Biochemist: The target is a bacterial DUF952 domain-containing protein: MIAQGRILHVTTPEAWRRDAETPFYEAESLASEGFIHNCRPGQLRGVLGRHFAGHRALVLLVVDASRLTSEVREEESHGETFPHVYGPIDRAAVVSVLPIETDSTGRFTLPEGIE
The starting binder is an antibody Fv, numbered sequentially along each chain: VH: DVQLQESGPSLVKPSQTLSLTCSVTGDSLKVELVSWIRKFPGNRLEYMGFVDSSGNAEYNPSLKSRISITRDTSKNQYYLDLNSVTTEDTATYYCANAALDYWGQGTLVTVSA VL: DIVLTQSPATLSVTPGNSVSLSCRASQSVLLLLHWYQQKSHESPRLLIKYASYPESGIPSRFSGSGSGTDFTLSINSVETEDFGMYFCQQALKLLSTFGGGTKLEIK
Where does it sit?

Structural biologist: The heavy chain meets a helical stretch of the target, Ala31 to Glu33, along with Arg73 on a strand. The light chain covers target loops, including Glu21 to Glu26, Thr69, Tyr86 and Pro88. Every structure and outcome here is computed, not measured. Each design is compared with the incumbent, the best so far.

Biochemist: What does heavy-chain p.Val31Ala + p.Leu33Tyr do?

Structural biologist: Predicted binding is far weaker. In CDR-H1, Val31 only grazes target Ser32, while Leu33 shares a backbone hydrogen bond with Ser32 and rests against target Glu33. The changed antibody has no reliable placement. Tyrosine may be too bulky here, but the two changes cannot be separated.

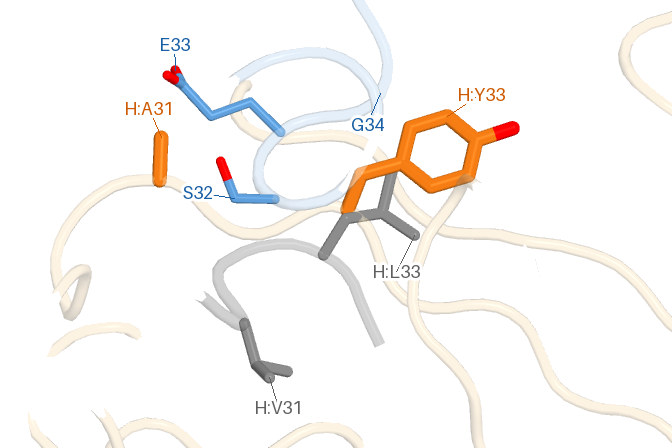
Heavy-chain p.Val31Ala + p.Leu33Tyr near target Ser32, Glu33 and Gly34, with old side chains gray, new ones orange and target residues blue. In every panel, a dashed line is a polar contact in that particular model; a bond that most other predictions lack is treated as absent in the text.

Biochemist: And heavy-chain p.Glu32Asp + p.Ala98Ile?

Structural biologist: It is a much poorer predicted binder, again with an uncertain pose. Both original residues hydrogen-bond backbone to backbone, Glu32 with target Ser32 and CDR-H3 Ala98 with target Ala31. Aspartate keeps a negative charge near target Glu33, and branched isoleucine could crowd the helix. Either might be responsible.

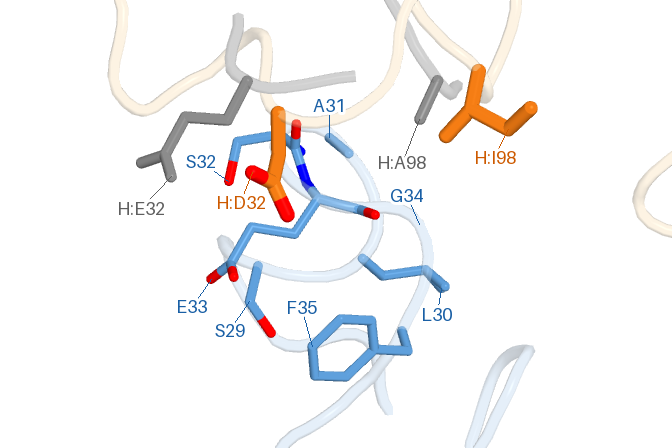
Heavy-chain p.Glu32Asp + p.Ala98Ile, overlaid on the earlier pose, beside target Ser29 through Phe35.

Biochemist: What about light-chain p.Leu31Phe + p.Leu32Ile?

Structural biologist: The model makes it far less likely to bind. These CDR-L1 leucines lie against target Pro23 and Phe24, respectively, and their replacements yield no trustworthy complex. Both remain hydrophobic, so shape may be the difficulty.

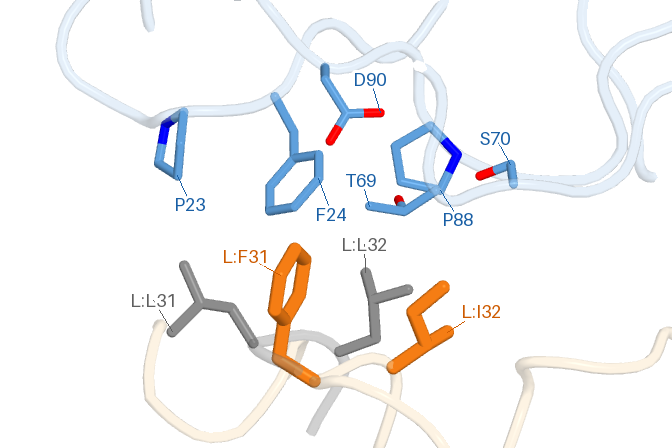
Light-chain p.Leu31Phe + p.Leu32Ile near target Pro23, Phe24, Thr69 and Pro88.

Biochemist: How does heavy-chain p.Leu29Pro + p.Asn97Asp fare?

Structural biologist: It is predicted to bind much worse. Leu29 just brushes target Ser32, and Asn97 target Ala31, yet the pose becomes unreliable. Such faint contacts explain little. Proline's rigidity or aspartate's charge might disturb the loops that present neighboring residues.

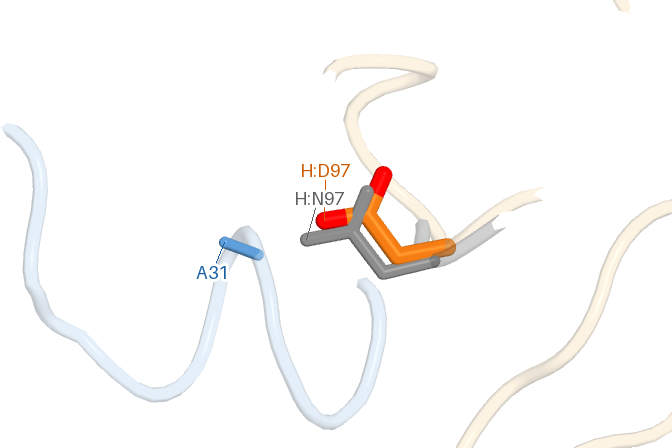
Heavy-chain p.Asn97Asp beside target Ala31.

Biochemist: What happens with heavy-chain p.Ala99Leu?

Structural biologist: Predicted binding is stronger, and this becomes the incumbent. Alanine at this CDR-H3 position touches target Ala31, whereas leucine also reaches target Leu30. The longer side chain plausibly covers more of the helix's nonpolar surface.

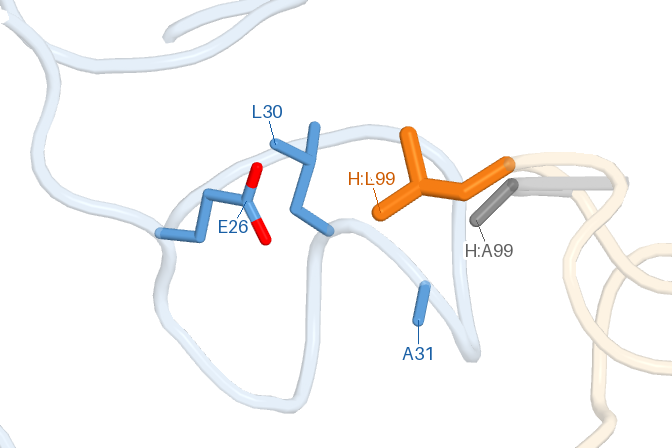
Heavy-chain p.Ala99Leu with target Glu26, Leu30 and Ala31.

Biochemist: And heavy-chain p.Glu32Gln + p.Ser53Gly?

Structural biologist: That is a better predicted binder, so both changes carry forward. Gln32 keeps the backbone bond to target Ser32 and the contact with target Glu33, without placing one negative charge beside another. In CDR-H2, Ser53 skims Glu33, while glycine makes no consistent contact. Relief of repulsion is a reasonable reading, though neither change appears alone.

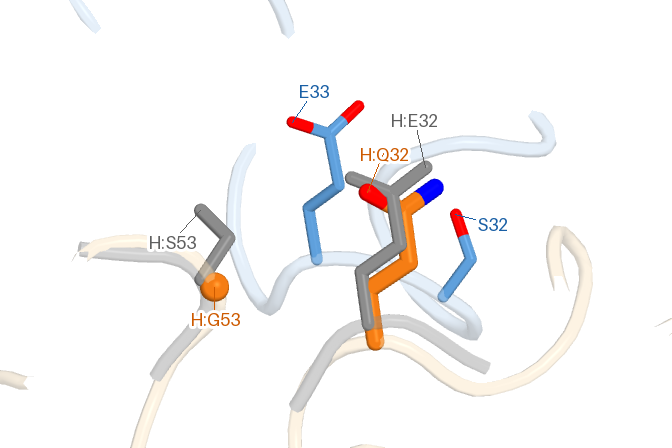
Heavy-chain p.Glu32Gln + p.Ser53Gly by target Ser32 and Glu33.

Biochemist: What does light-chain p.Tyr50Trp give?

Structural biologist: A poorer predicted binder, so tyrosine stays. This CDR-L2 tyrosine nestles against target Phe24, Glu26 and Pro88 and hydrogen-bonds to Glu26. Tryptophan still touches Phe24 and Glu26 and adds target Thr22, but loses Pro88 and the hydrogen bond. A larger ring apparently cannot replace the tyrosine's fit and hydroxyl.

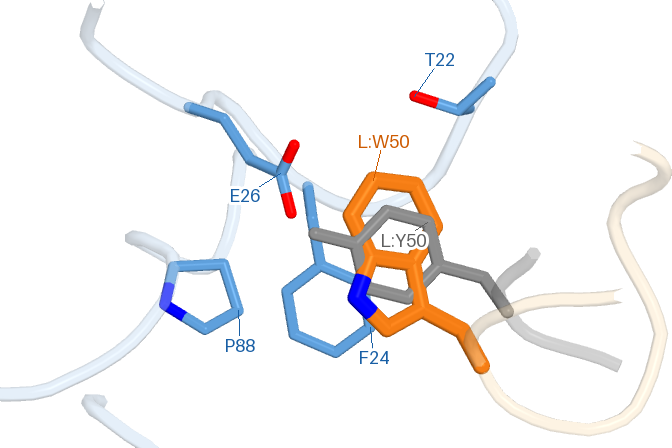
Light-chain p.Tyr50Trp among target Thr22, Phe24, Glu26 and Pro88.

Biochemist: How about heavy-chain p.Leu33Arg + p.Val34Trp?

Structural biologist: Predicted binding is much weaker. With no dependable pose, Leu33's contacts with target Ser32 and Glu33 have no clear counterpart. Val34 has no regular contact with the target, so a large tryptophan there might disrupt the antibody's own packing, but this pair cannot establish that.

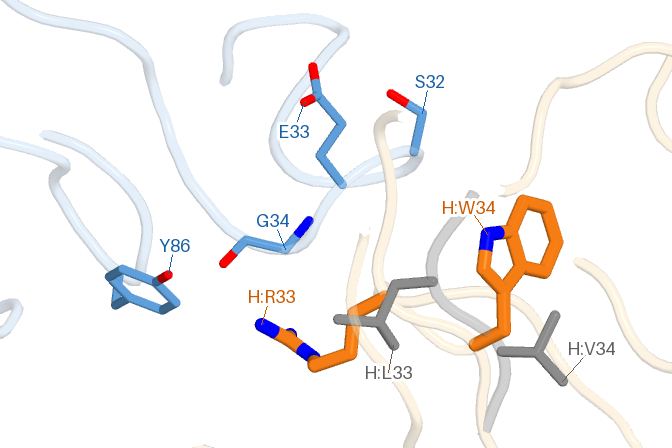
Heavy-chain p.Leu33Arg + p.Val34Trp, superposed on the earlier pose, with target Ser32, Glu33, Gly34 and Tyr86.

Biochemist: And light-chain p.Leu30Lys?

Structural biologist: It is more likely to bind, by the model, and takes over as incumbent. Leucine and lysine both lean on target Thr69 from CDR-L1, so the contacts do not explain the gain. Lysine can offer a hydrocarbon stem while leaving its charged tip in water, which may suit a polar partner.

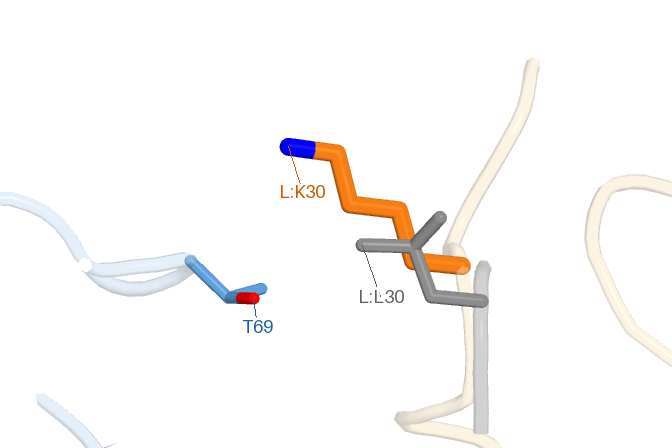
Light-chain p.Leu30Lys next to target Thr69.

Biochemist: What comes of heavy-chain p.Leu99Asn + light-chain p.Leu32Met?

Structural biologist: Predicted binding is about the same, and the incumbent stays. Asn99 retains target Ala31 but gives up target Leu30. Light-chain Leu32, by now touching target Phe24, Thr69 and Pro88, loses Thr69 on becoming methionine. The Leu30 contact thus seems dispensable in this combination, although the changes could offset each other.

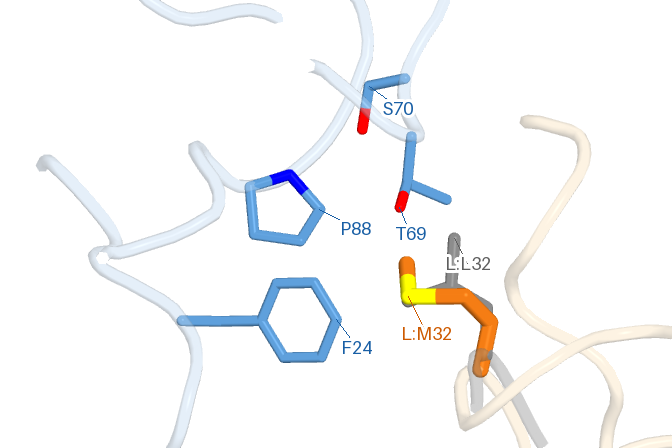
Light-chain p.Leu32Met with target Phe24, Thr69, Ser70 and Pro88.

Biochemist: Does heavy-chain p.Leu29Ile make a difference?

Structural biologist: It is predicted to bind about equally well and is not kept. Either side chain makes only glancing contact with target Ser32, consistent with a peripheral position that accepts a similar residue.

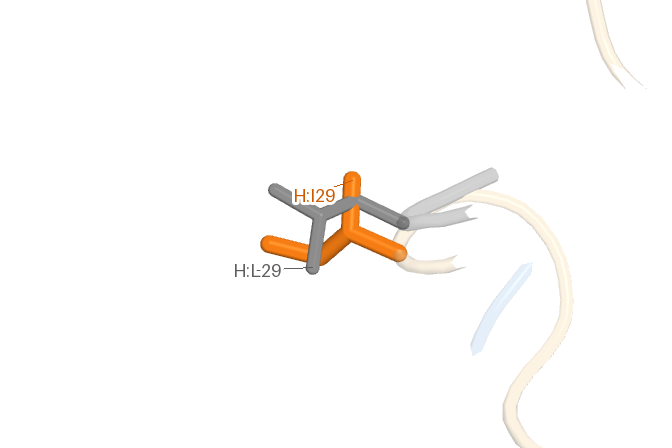
Heavy-chain p.Leu29Ile, with no target residue close enough to be drawn.

Biochemist: What about heavy-chain p.Ala98Leu?

Structural biologist: It is predicted to bind far worse. Alanine's backbone bond and close fit with target Ala31 both disappear. Leucine touches target Gly34 instead, and heavy-chain Gln32 picks up contact with target Ser32. I infer that there is little room where the backbones meet, which also fits the earlier design containing isoleucine here.

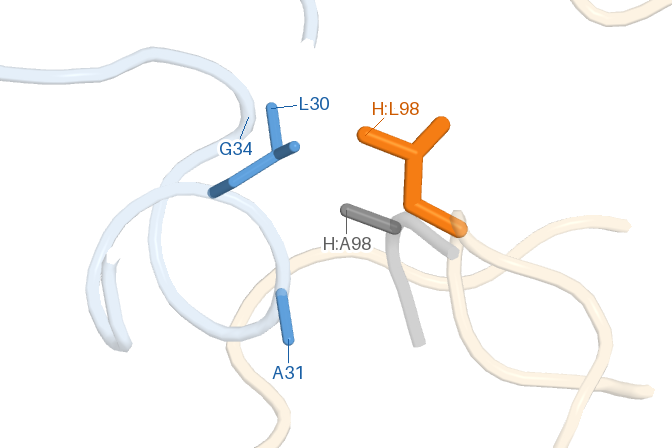
Heavy-chain p.Ala98Leu near target Leu30, Ala31 and Gly34.

Biochemist: And heavy-chain p.Leu33Gln + light-chain p.Tyr53Val?

Structural biologist: Predicted binding is weaker, so neither is adopted. Gln33 preserves leucine's backbone bond to target Ser32 and contact with target Glu33. In light-chain CDR-L2, Tyr53 spans target Glu21, Thr22 and Pro23, whereas the smaller valine reaches only Thr22. Heavy-chain Ala98 also loses its hold on target Ala31. Reduced loop coverage may contribute, but it is not isolated.

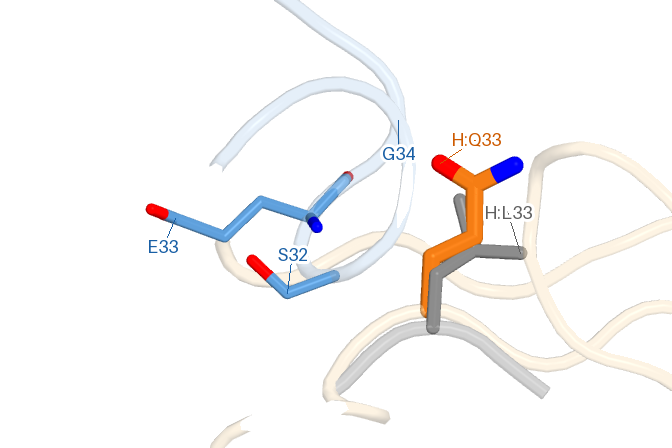
Heavy-chain p.Leu33Gln beside target Ser32, Glu33 and Gly34.

Biochemist: How does heavy-chain p.Gly53Lys + light-chain p.Glu55Leu compare?

Structural biologist: This is a better predicted binder and the new incumbent. Where glycine offers no lasting contact, Lys53 lies along target Glu33 and forms a salt bridge with it, while heavy-chain Gln32 loses its contact with that glutamate. Light-chain position 55 makes no sustained contact as either residue. The salt bridge is an attractive explanation, though removing Glu55's charge could also matter.

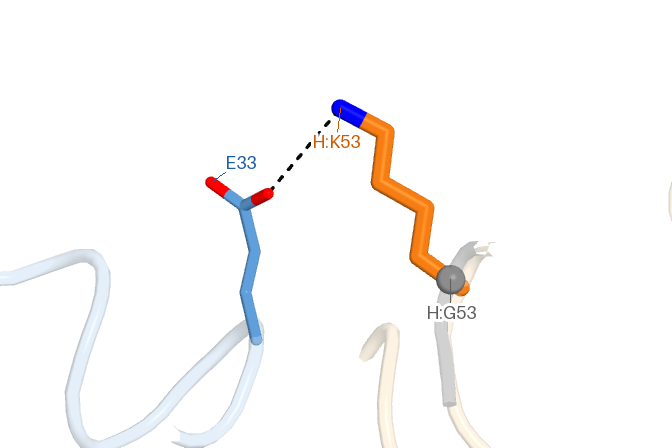
Heavy-chain p.Gly53Lys with target Glu33.

Biochemist: What happens with light-chain p.Lys30Leu?

Structural biologist: The design is less likely to bind, by the model, so lysine remains. Both residues touch target Thr69, and light-chain Lys49 even gains a salt bridge to target Asp19. The contacts again give no explanation, but the predicted preference for lysine holds in both directions.

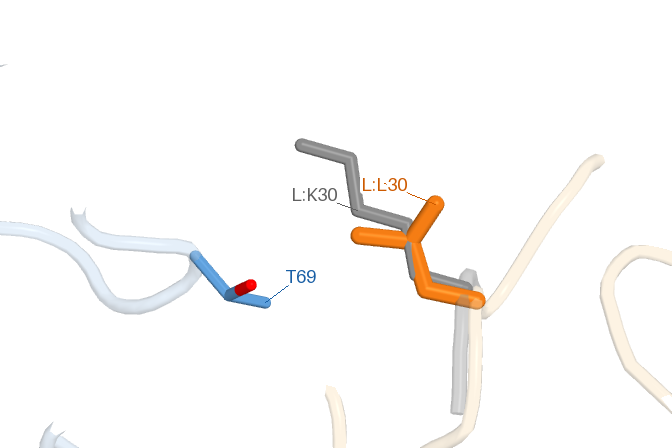
Light-chain p.Lys30Leu beside target Thr69.

Biochemist: And heavy-chain p.Leu29Ser + p.Leu33Arg?

Structural biologist: Predicted binding is essentially unchanged, leaving the incumbent in place. Ser29, like leucine, hardly meets target Ser32. Arg33 keeps the backbone bond to Ser32 and the contact with target Glu33, and adds target Gly34 without forming a salt bridge. Heavy-chain Ala98 loses its bond and contact with target Ala31, so that loss is not always costly. Arginine's tolerance here casts suspicion on Trp34 in the earlier pair, although the surrounding sequence differs.

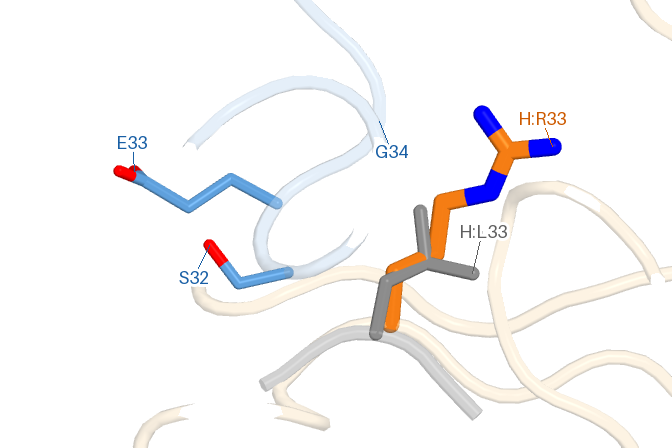
Heavy-chain p.Leu33Arg near target Ser32, Glu33 and Gly34.

Biochemist: Which design is best overall?

Structural biologist: The one combining heavy-chain p.Glu32Gln + p.Ser53Lys + p.Ala99Leu with light-chain p.Leu30Lys + p.Glu55Leu. It is predicted to bind far better than the start, with a confidently modelled interface.
Its sequence is: VH: DVQLQESGPSLVKPSQTLSLTCSVTGDSLKVQLVSWIRKFPGNRLEYMGFVDKSGNAEYNPSLKSRISITRDTSKNQYYLDLNSVTTEDTATYYCANALLDYWGQGTLVTVSA VL: DIVLTQSPATLSVTPGNSVSLSCRASQSVKLLLHWYQQKSHESPRLLIKYASYPLSGIPSRFSGSGSGTDFTLSINSVETEDFGMYFCQQALKLLSTFGGGTKLEIK

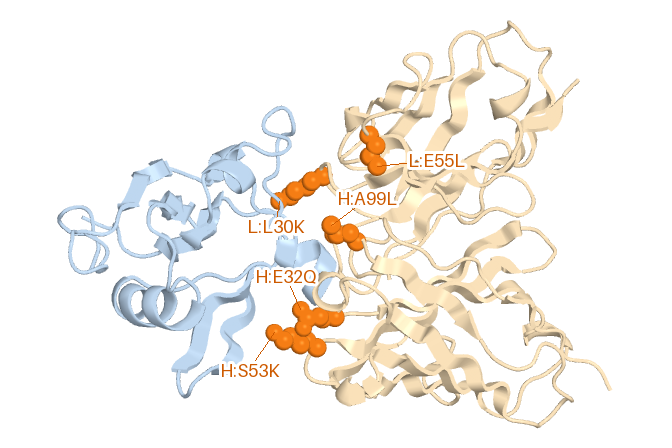
The whole final complex, with the target pale blue, the binder pale orange and side chains that differ from the start as orange spheres.

Biochemist: So what does this target want from a binder?

Structural biologist: At the helix, the predictions favor backbone hydrogen bonds from heavy-chain positions 32 and 33 to target Ser32, and from a small Ala98 to target Ala31. Leucine at heavy-chain 99 does better than alanine and reaches target Leu30. Around target Glu33, the favored designs have neutral Gln32 and positive Lys53 on the heavy chain, each introduced alongside another change. Salt bridges also join heavy-chain Glu58 to target Arg73 and light-chain Lys49 to target Glu26, though neither binder residue is varied.

On the light chain, the predictions favor Tyr50 for its ring and its hydrogen bond to target Glu26, and lysine at 30 beside target Thr69. The best design also keeps Leu31 and Leu32 against target Phe24, Tyr53 over target Thr22 and Pro23, and Leu94 against target Gly34 and Tyr86.

The clearest things to avoid are bulk at heavy-chain 98 and tryptophan at light-chain 50. On evidence from paired changes only, the predictions also discourage an acid beside target Glu33, proline or large aromatics in CDR-H1, and reshaping light-chain Leu31 and Leu32 together.